Engineer: What surface does the binder cover?

Analyst: A mostly helical face of a bacterial DUF4154 domain-containing protein, with aromatic and charged side chains bordered by loops and strands. The structures are computed, as is every verdict on whether an edit strengthens, weakens or maintains binding.

Engineer: The target is: MAVVDGQSGAKSRARNCAIALFAVANVLAMALAQNYKEAEVKAAFLYHFTGYVEWPDSAFESNSSPFVIGVLGKSEVHSSLQSVVRGKDWHGRAFVVKRVDTAKEMRECHVLFVAGAEAKRLPQILEILDDAPVLTVGESEGFAQKGGMINFFIEQNRVRFEINPDAAKRAHLTISSKLLNLARVVRQ

The starting design, a minibinder with two helices, is: SKEQERALLEISLVAKIRLYEANDMLKKGVESDGKVSKNERYWIKILKKDMRATKKQIEEIEEKLANL

A model of the two together, with the target as the first chain:
Amino acid sequence: MAVVDGQSGAKSRARNCAIALFAVANVLAMALAQNYKEAEVKAAFLYHFTGYVEWPDSAFESNSSPFVIGVLGKSEVHSSLQSVVRGKDWHGRAFVVKRVDTAKEMRECHVLFVAGAEAKRLPQILEILDDAPVLTVGESEGFAQKGGMINFFIEQNRVRFEINPDAAKRAHLTISSKLLNLARVVRQ
Amino acid sequence: SKEQERALLEISLVAKIRLYEANDMLKKGVESDGKVSKNERYWIKILKKDMRATKKQIEEIEEKLANL
């Protein structure tokens, strides 16, 4: 009985391997594109939040000192932020976008974006900042409930945000009521 | 391939639409009560400029998709 010869079986397995490799490549491409899409939107929000928040004069060393946006952890938001702020200023101050890691670097920020992988460090980050006027922004469940000020989340395939206004108030940051109206407000 | 090019263009299109929507939401939020401060007018000008640039990018992607 001539069943399936070895050549027929080999062609079928080779085709199935090619199909599986193609499927994996497409899943990876979709995941990368989703991450890139979200990071670009988050960077735009981070930049525009700076127009809805007031920092006390004490947050600035001089009339010419820069407006600092720090990124804690590895994130595509860093490169997207650099692109978004290029050629722009904050009330005459140059934007500086930088990766940060040390306590000193975190306290020097006006905005601190905490990448999702660093979310477990939030208690330590809040202790380091000690209510310094640094706008803390995260992208992980519970960030705002645990004392962060702004947190990104996904709703209906859109980037949305929640705000803990009490946390911002403790740090002497004033958030526009118009921004609060766009947010899911979190009370501690 | 044309299939791969189409997929990348469609992904880029969604990304730019989401960016446009995010900026539009912020702009409309500032304008919601009709009382626009001098600082808010400054930031709305920046938002409008960014939205125009993004709209142009959307149109460029749509044209590329139409020509595949």

What do A15R, R18D and D50Y do together?

Analyst: They are predicted to be damaging. Binder Arg15 and Asp18 form salt bridges with target Glu40 and Lys37, but position 18 loses its hydrogen bond to the target's Asn157 backbone. Tyr50 gives up polar bonds to target His48 and Lys88 to rest on Ala44. The losses apparently outweigh the new bridges.

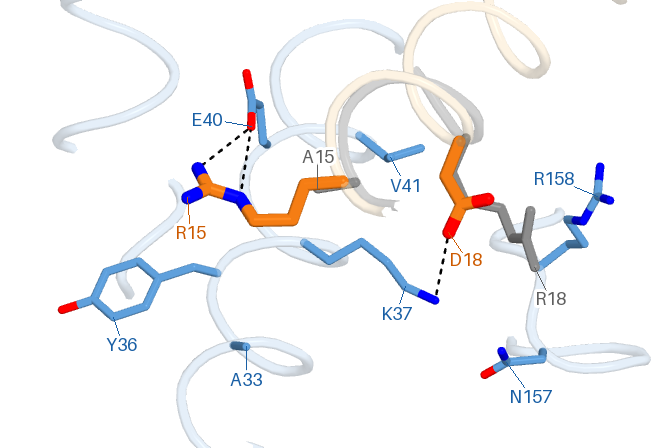
R18D and A15R near target Lys37, Glu40 and Asn157, with old side chains gray, new ones orange and target residues blue. The close-ups each come from a single predicted structure, whose polar contacts are dashed; the text goes by what most predictions agree on, which may be fewer bonds.

Engineer: How about Q4E, S12E and V14R?

Analyst: Computed binding goes up, and this mutant becomes the incumbent. The contacts hardly explain why. Neither glutamate has a steady partner, and Arg14 only grazes target Gln34, where valine leaned on Lys37. Binder Ile11 does gain packing against target Met30.

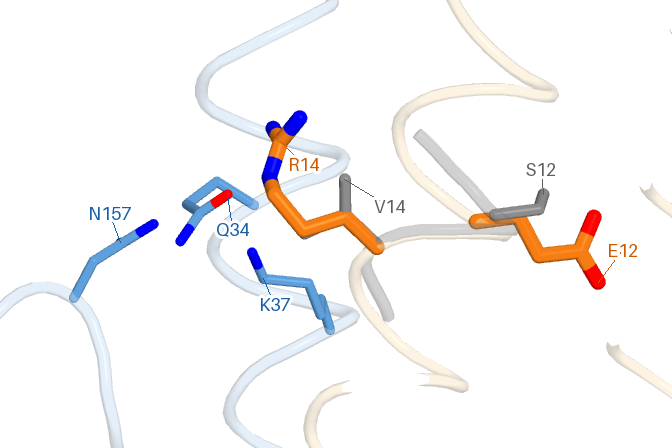
V14R and S12E with target Gln34, Lys37 and Asn157.

Engineer: And A15Y, R18A and E40D?

Analyst: Computed binding goes down. Tyr15 spreads across target Gln34, Lys37 and Glu38, but Ala18 cannot hydrogen-bond to target Asn157. The binder's shorter Asp40 keeps the salt bridge to target Lys178 without packing against it. Either loss could matter.

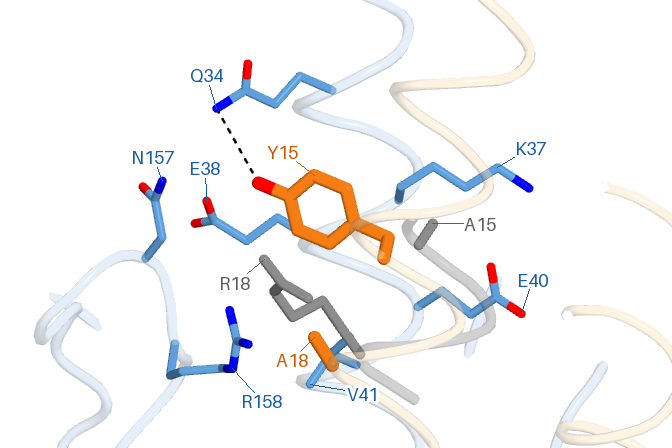
A15Y and R18A beside target Gln34, Lys37, Glu38 and Arg158.

Engineer: What about R18Q alone?

Analyst: It is predicted to be damaging. Glutamine removes a positive charge near target Arg158 and packs on Val41, Arg158 and Val159, yet the bond to the Asn157 backbone disappears, which may be the greater cost.

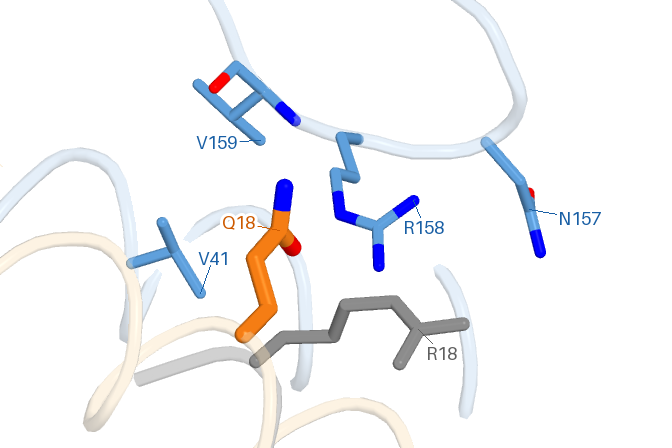
R18Q among target Val41, Asn157, Arg158 and Val159.

Engineer: How does D50W fare?

Analyst: Computed binding goes down sharply, and the binder can no longer be placed reliably. Aspartate hydrogen-bonds to target His48 and pairs with Lys88; a bulky, neutral indole is probably a poor substitute in that polar spot.

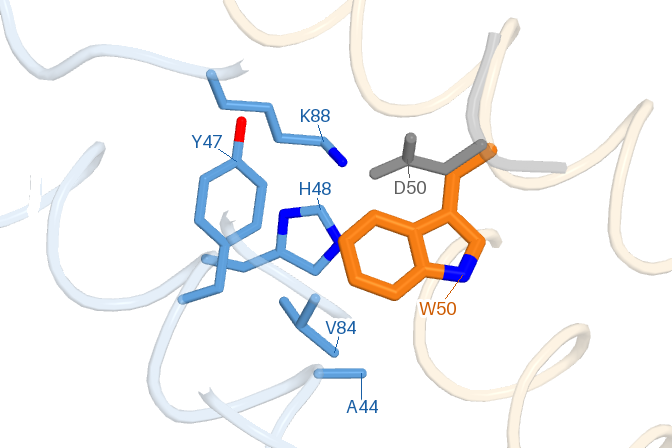
D50W near target Tyr47, His48 and Lys88.

Engineer: What of L19W, E21Q and E40A?

Analyst: They are predicted to be severely damaging, leaving no trustworthy model of the complex. Tryptophan may crowd target Glu40 and Val41, where leucine fits, while the other edits remove the charges paired with target Arg158 and Lys178. The blame cannot be divided.

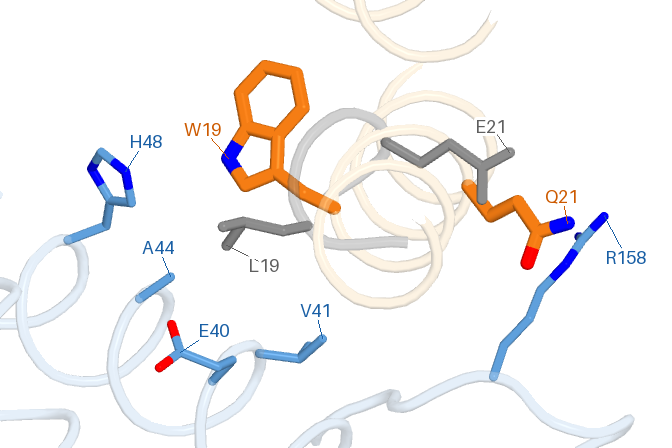
L19W and E21Q facing target Glu40, Val41 and Arg158.

Engineer: What happens with N23L?

Analyst: It is predicted to be advantageous and joins the incumbent. Both side chains merely brush target Ala44 and His48, and binder Leu26 and Val30 even lose contacts. Leucine favors helices more than asparagine does, so it may steady the binder's first helix.

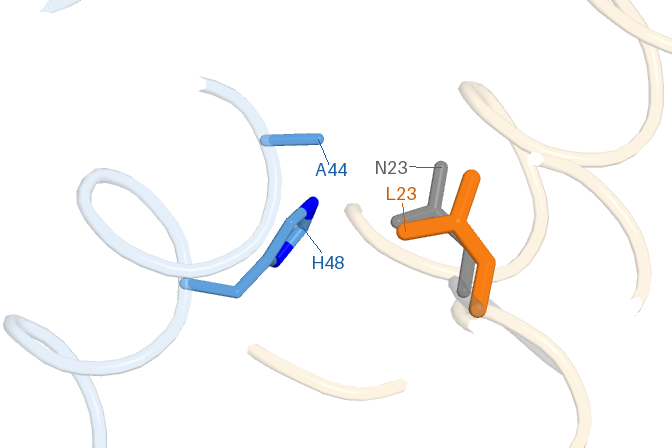
N23L beside target Ala44 and His48.

Engineer: And R6E, E21Q and L47F?

Analyst: Computed binding goes down steeply. Binder position 6 has no steady partner either way. Gln21 loses the salt bridge to target Arg158, while Phe47 keeps leucine's contact with target His48 and adds Tyr52. The lost bridge or the larger ring could be responsible.

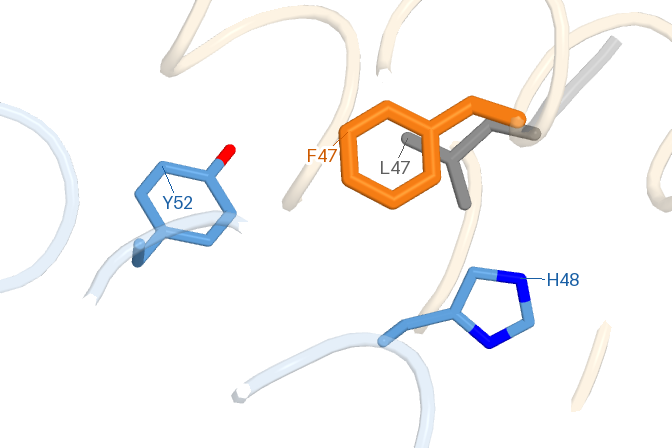
L47F against target His48 and Tyr52.

Engineer: What does R18Q do now that Leu23 is present?

Analyst: It is predicted to be tolerated, so the incumbent stays. This time glutamine keeps the hydrogen bond to target Asn157 while shedding the charge near Arg158. That suggests the bond matters more than which residue supplies it.

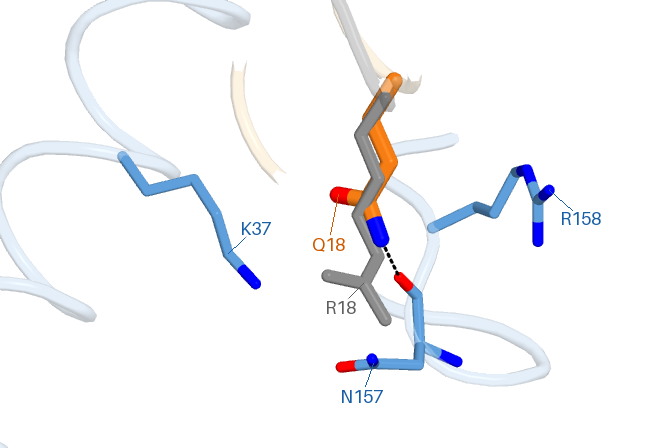
R18Q with target Lys37, Asn157 and Arg158.

Engineer: How about E12W, K16Y and K35N?

Analyst: The combination is predicted to be very damaging. Trp12 contacts target Tyr36 instead of Lys37, and Tyr16 loses lysine's salt bridge to target Glu40 without finding a replacement. Asn35 preserves the backbone bond to target Lys178, so the aromatics are the likelier cause.

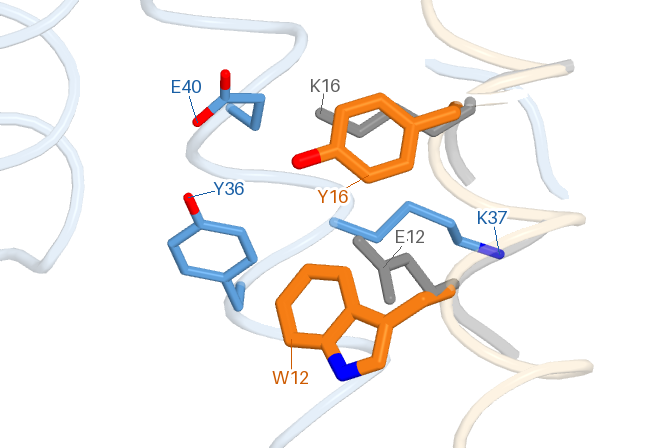
E12W and K16Y near target Tyr36, Lys37 and Glu40.

Engineer: And reverting with E4Q?

Analyst: Computed binding holds level, and the incumbent keeps Glu4. Glutamate only skims target Phe22 and Asn26, and glutamine has no lasting contact, so this charge seems to contribute little.

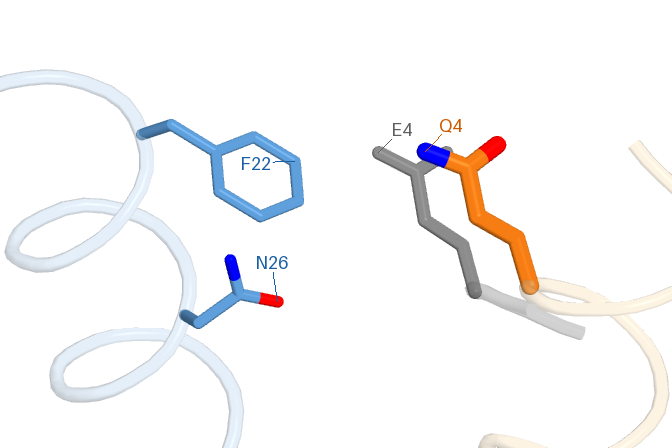
E4Q near target Phe22 and Asn26.

Engineer: What about L19N, L26I and I46F?

Analyst: Computed binding goes down. Polar Asn19 gives up leucine's packing on target Glu40 and Val41, Ile26 contacts target Phe45 and Tyr52 rather than His48, and Phe46 scarcely reaches target Tyr47, where isoleucine rested. Looser packing is a plausible cause.

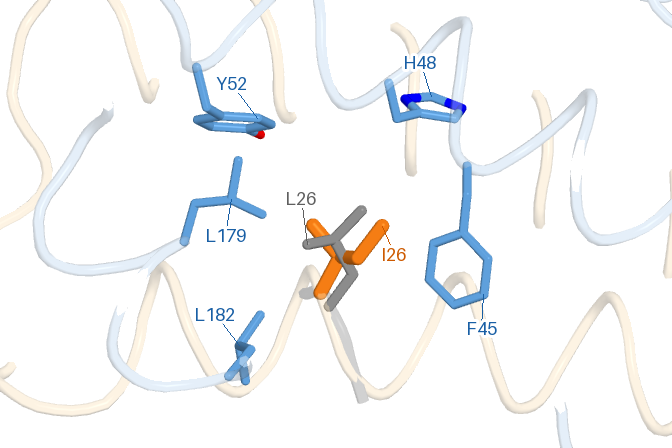
L26I among target Phe45, His48 and Tyr52.

Engineer: How does A22R fare?

Analyst: It is predicted to be highly damaging, with no dependable pose. Alanine sits against target Phe45, where a long, charged side chain probably has no room.

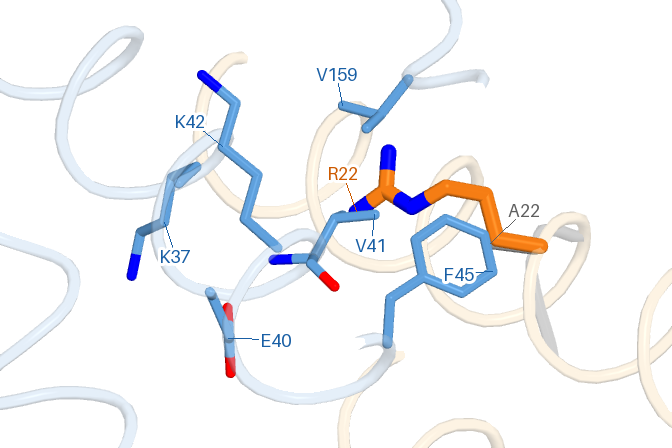
A22R laid onto the earlier design's pose, near target Val41, Phe45 and Val159.

Engineer: What about A15Y, R18Q and V30L together?

Analyst: Computed binding goes up, making this mutant the incumbent. Tyr15 covers target Gln34, Lys37 and Glu38, where alanine reached only Lys37. Gln18 retains the bond to target Asn157, which Ala18 lacked in the earlier Tyr15 mutant. Leu30 still packs on target Tyr52 and adds backbone bonds to Tyr52 and Lys178. Binder residues 4, 7 and 8 also settle against the target. No single edit can take the credit.

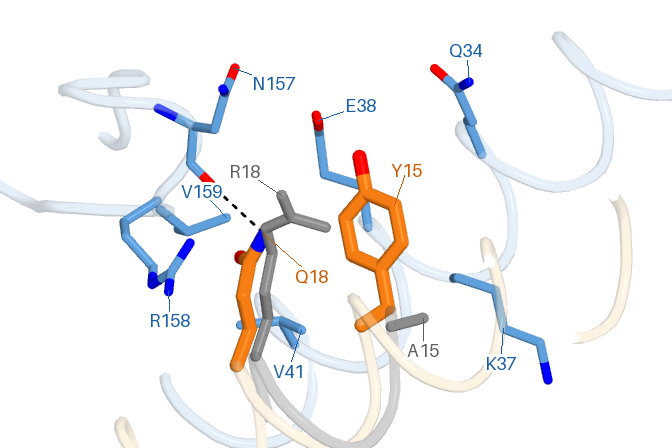
R18Q and A15Y with target Gln34, Lys37, Glu38, Asn157 and Arg158.

Engineer: And L26N?

Analyst: Computed binding goes down a long way. The backbone bond to target Tyr52 survives, but packing on Phe45, His48 and Tyr52 vanishes. This aromatic cluster appears to need a nonpolar partner.

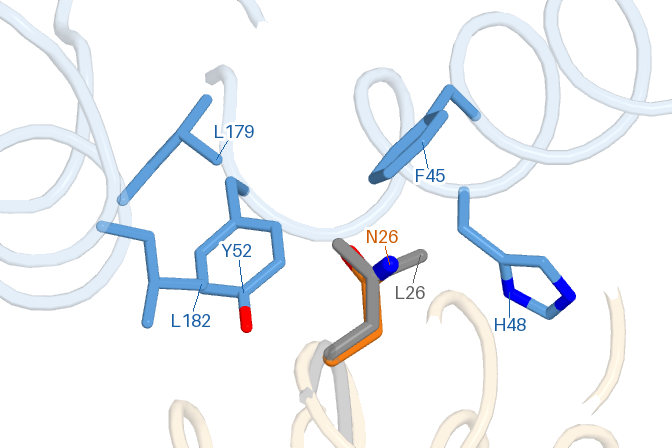
L26N facing target Phe45, His48 and Tyr52.

Engineer: What do I11M, R14K and D33N do?

Analyst: They are predicted to be tolerated, leaving the incumbent in place. Met11 keeps isoleucine's contacts with target Met30, Ala33 and Gln34 and adds Lys37. Lys14 loses a faint touch on Gln34, and Asn33 drops a salt bridge to target Lys178, perhaps affordable because binder Glu40 supplies another.

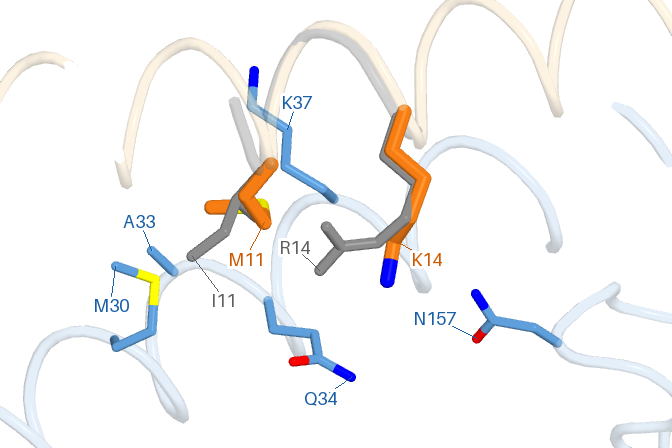
I11M and R14K near target Met30, Ala33, Gln34 and Lys37.

Engineer: And E4F, E21R and E40D?

Analyst: Computed binding is about unchanged, so none is kept. Phe4 extends its packing from target Asn26 to Ala29, Arg21 loses the bridge to target Arg158, and binder Asp40 still pairs with target Lys178 but no longer packs on it. New hydrogen bonds elsewhere may compensate, but the bridge at 21 is apparently not indispensable.

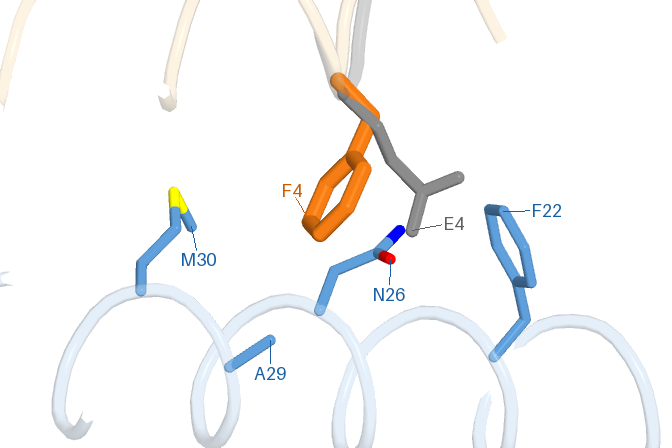
E4F beside target Phe22, Asn26, Ala29 and Met30.

Engineer: Which design comes out best?

Analyst: The one carrying Q4E, S12E, V14R, A15Y, R18Q, N23L and V30L. Its predicted binding is far better than the starting design's, and its interface is modelled with confidence.

Its sequence is: SKEEERALLEIELRYKIQLYEALDMLKKGLESDGKVSKNERYWIKILKKDMRATKKQIEEIEEKLANL

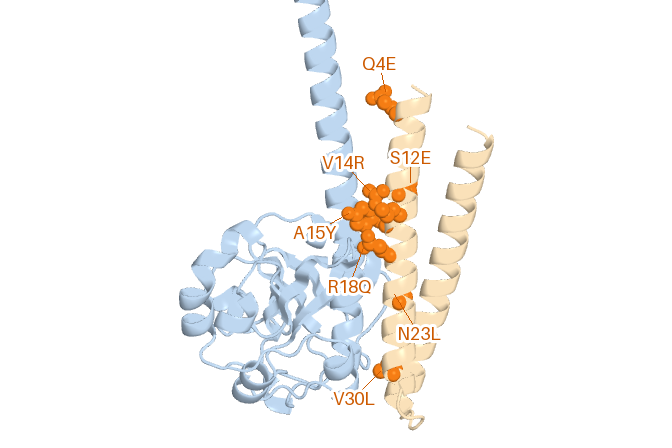
The final complex, with the target pale blue, the binder pale orange and side chains that differ from the start as orange spheres.

Engineer: So what does this target want from a binder?

Analyst: The predictions favor a close-fitting nonpolar center: small Ala22 against target Phe45, and Leu26 against target Phe45, His48 and Tyr52. Binder Leu19, Met25, Trp43, Ile46 and Leu47 extend that packing, and leucine is preferred to asparagine at 23. Tyr15 and Leu30 appear favorable in combination with Gln18.

Around the center, they favor polar partners: a hydrogen-bond donor at 18 for the target's Asn157 backbone, Asp50 for target His48 and Lys88, and probably Lys16 for target Glu40 and an acid at binder position 40 for target Lys178. Binder positions 4, 11, 14 and 33 look more permissive.

The clearest things to avoid are a long, charged residue at 22, a polar one at 26 and a bulky aromatic at 50.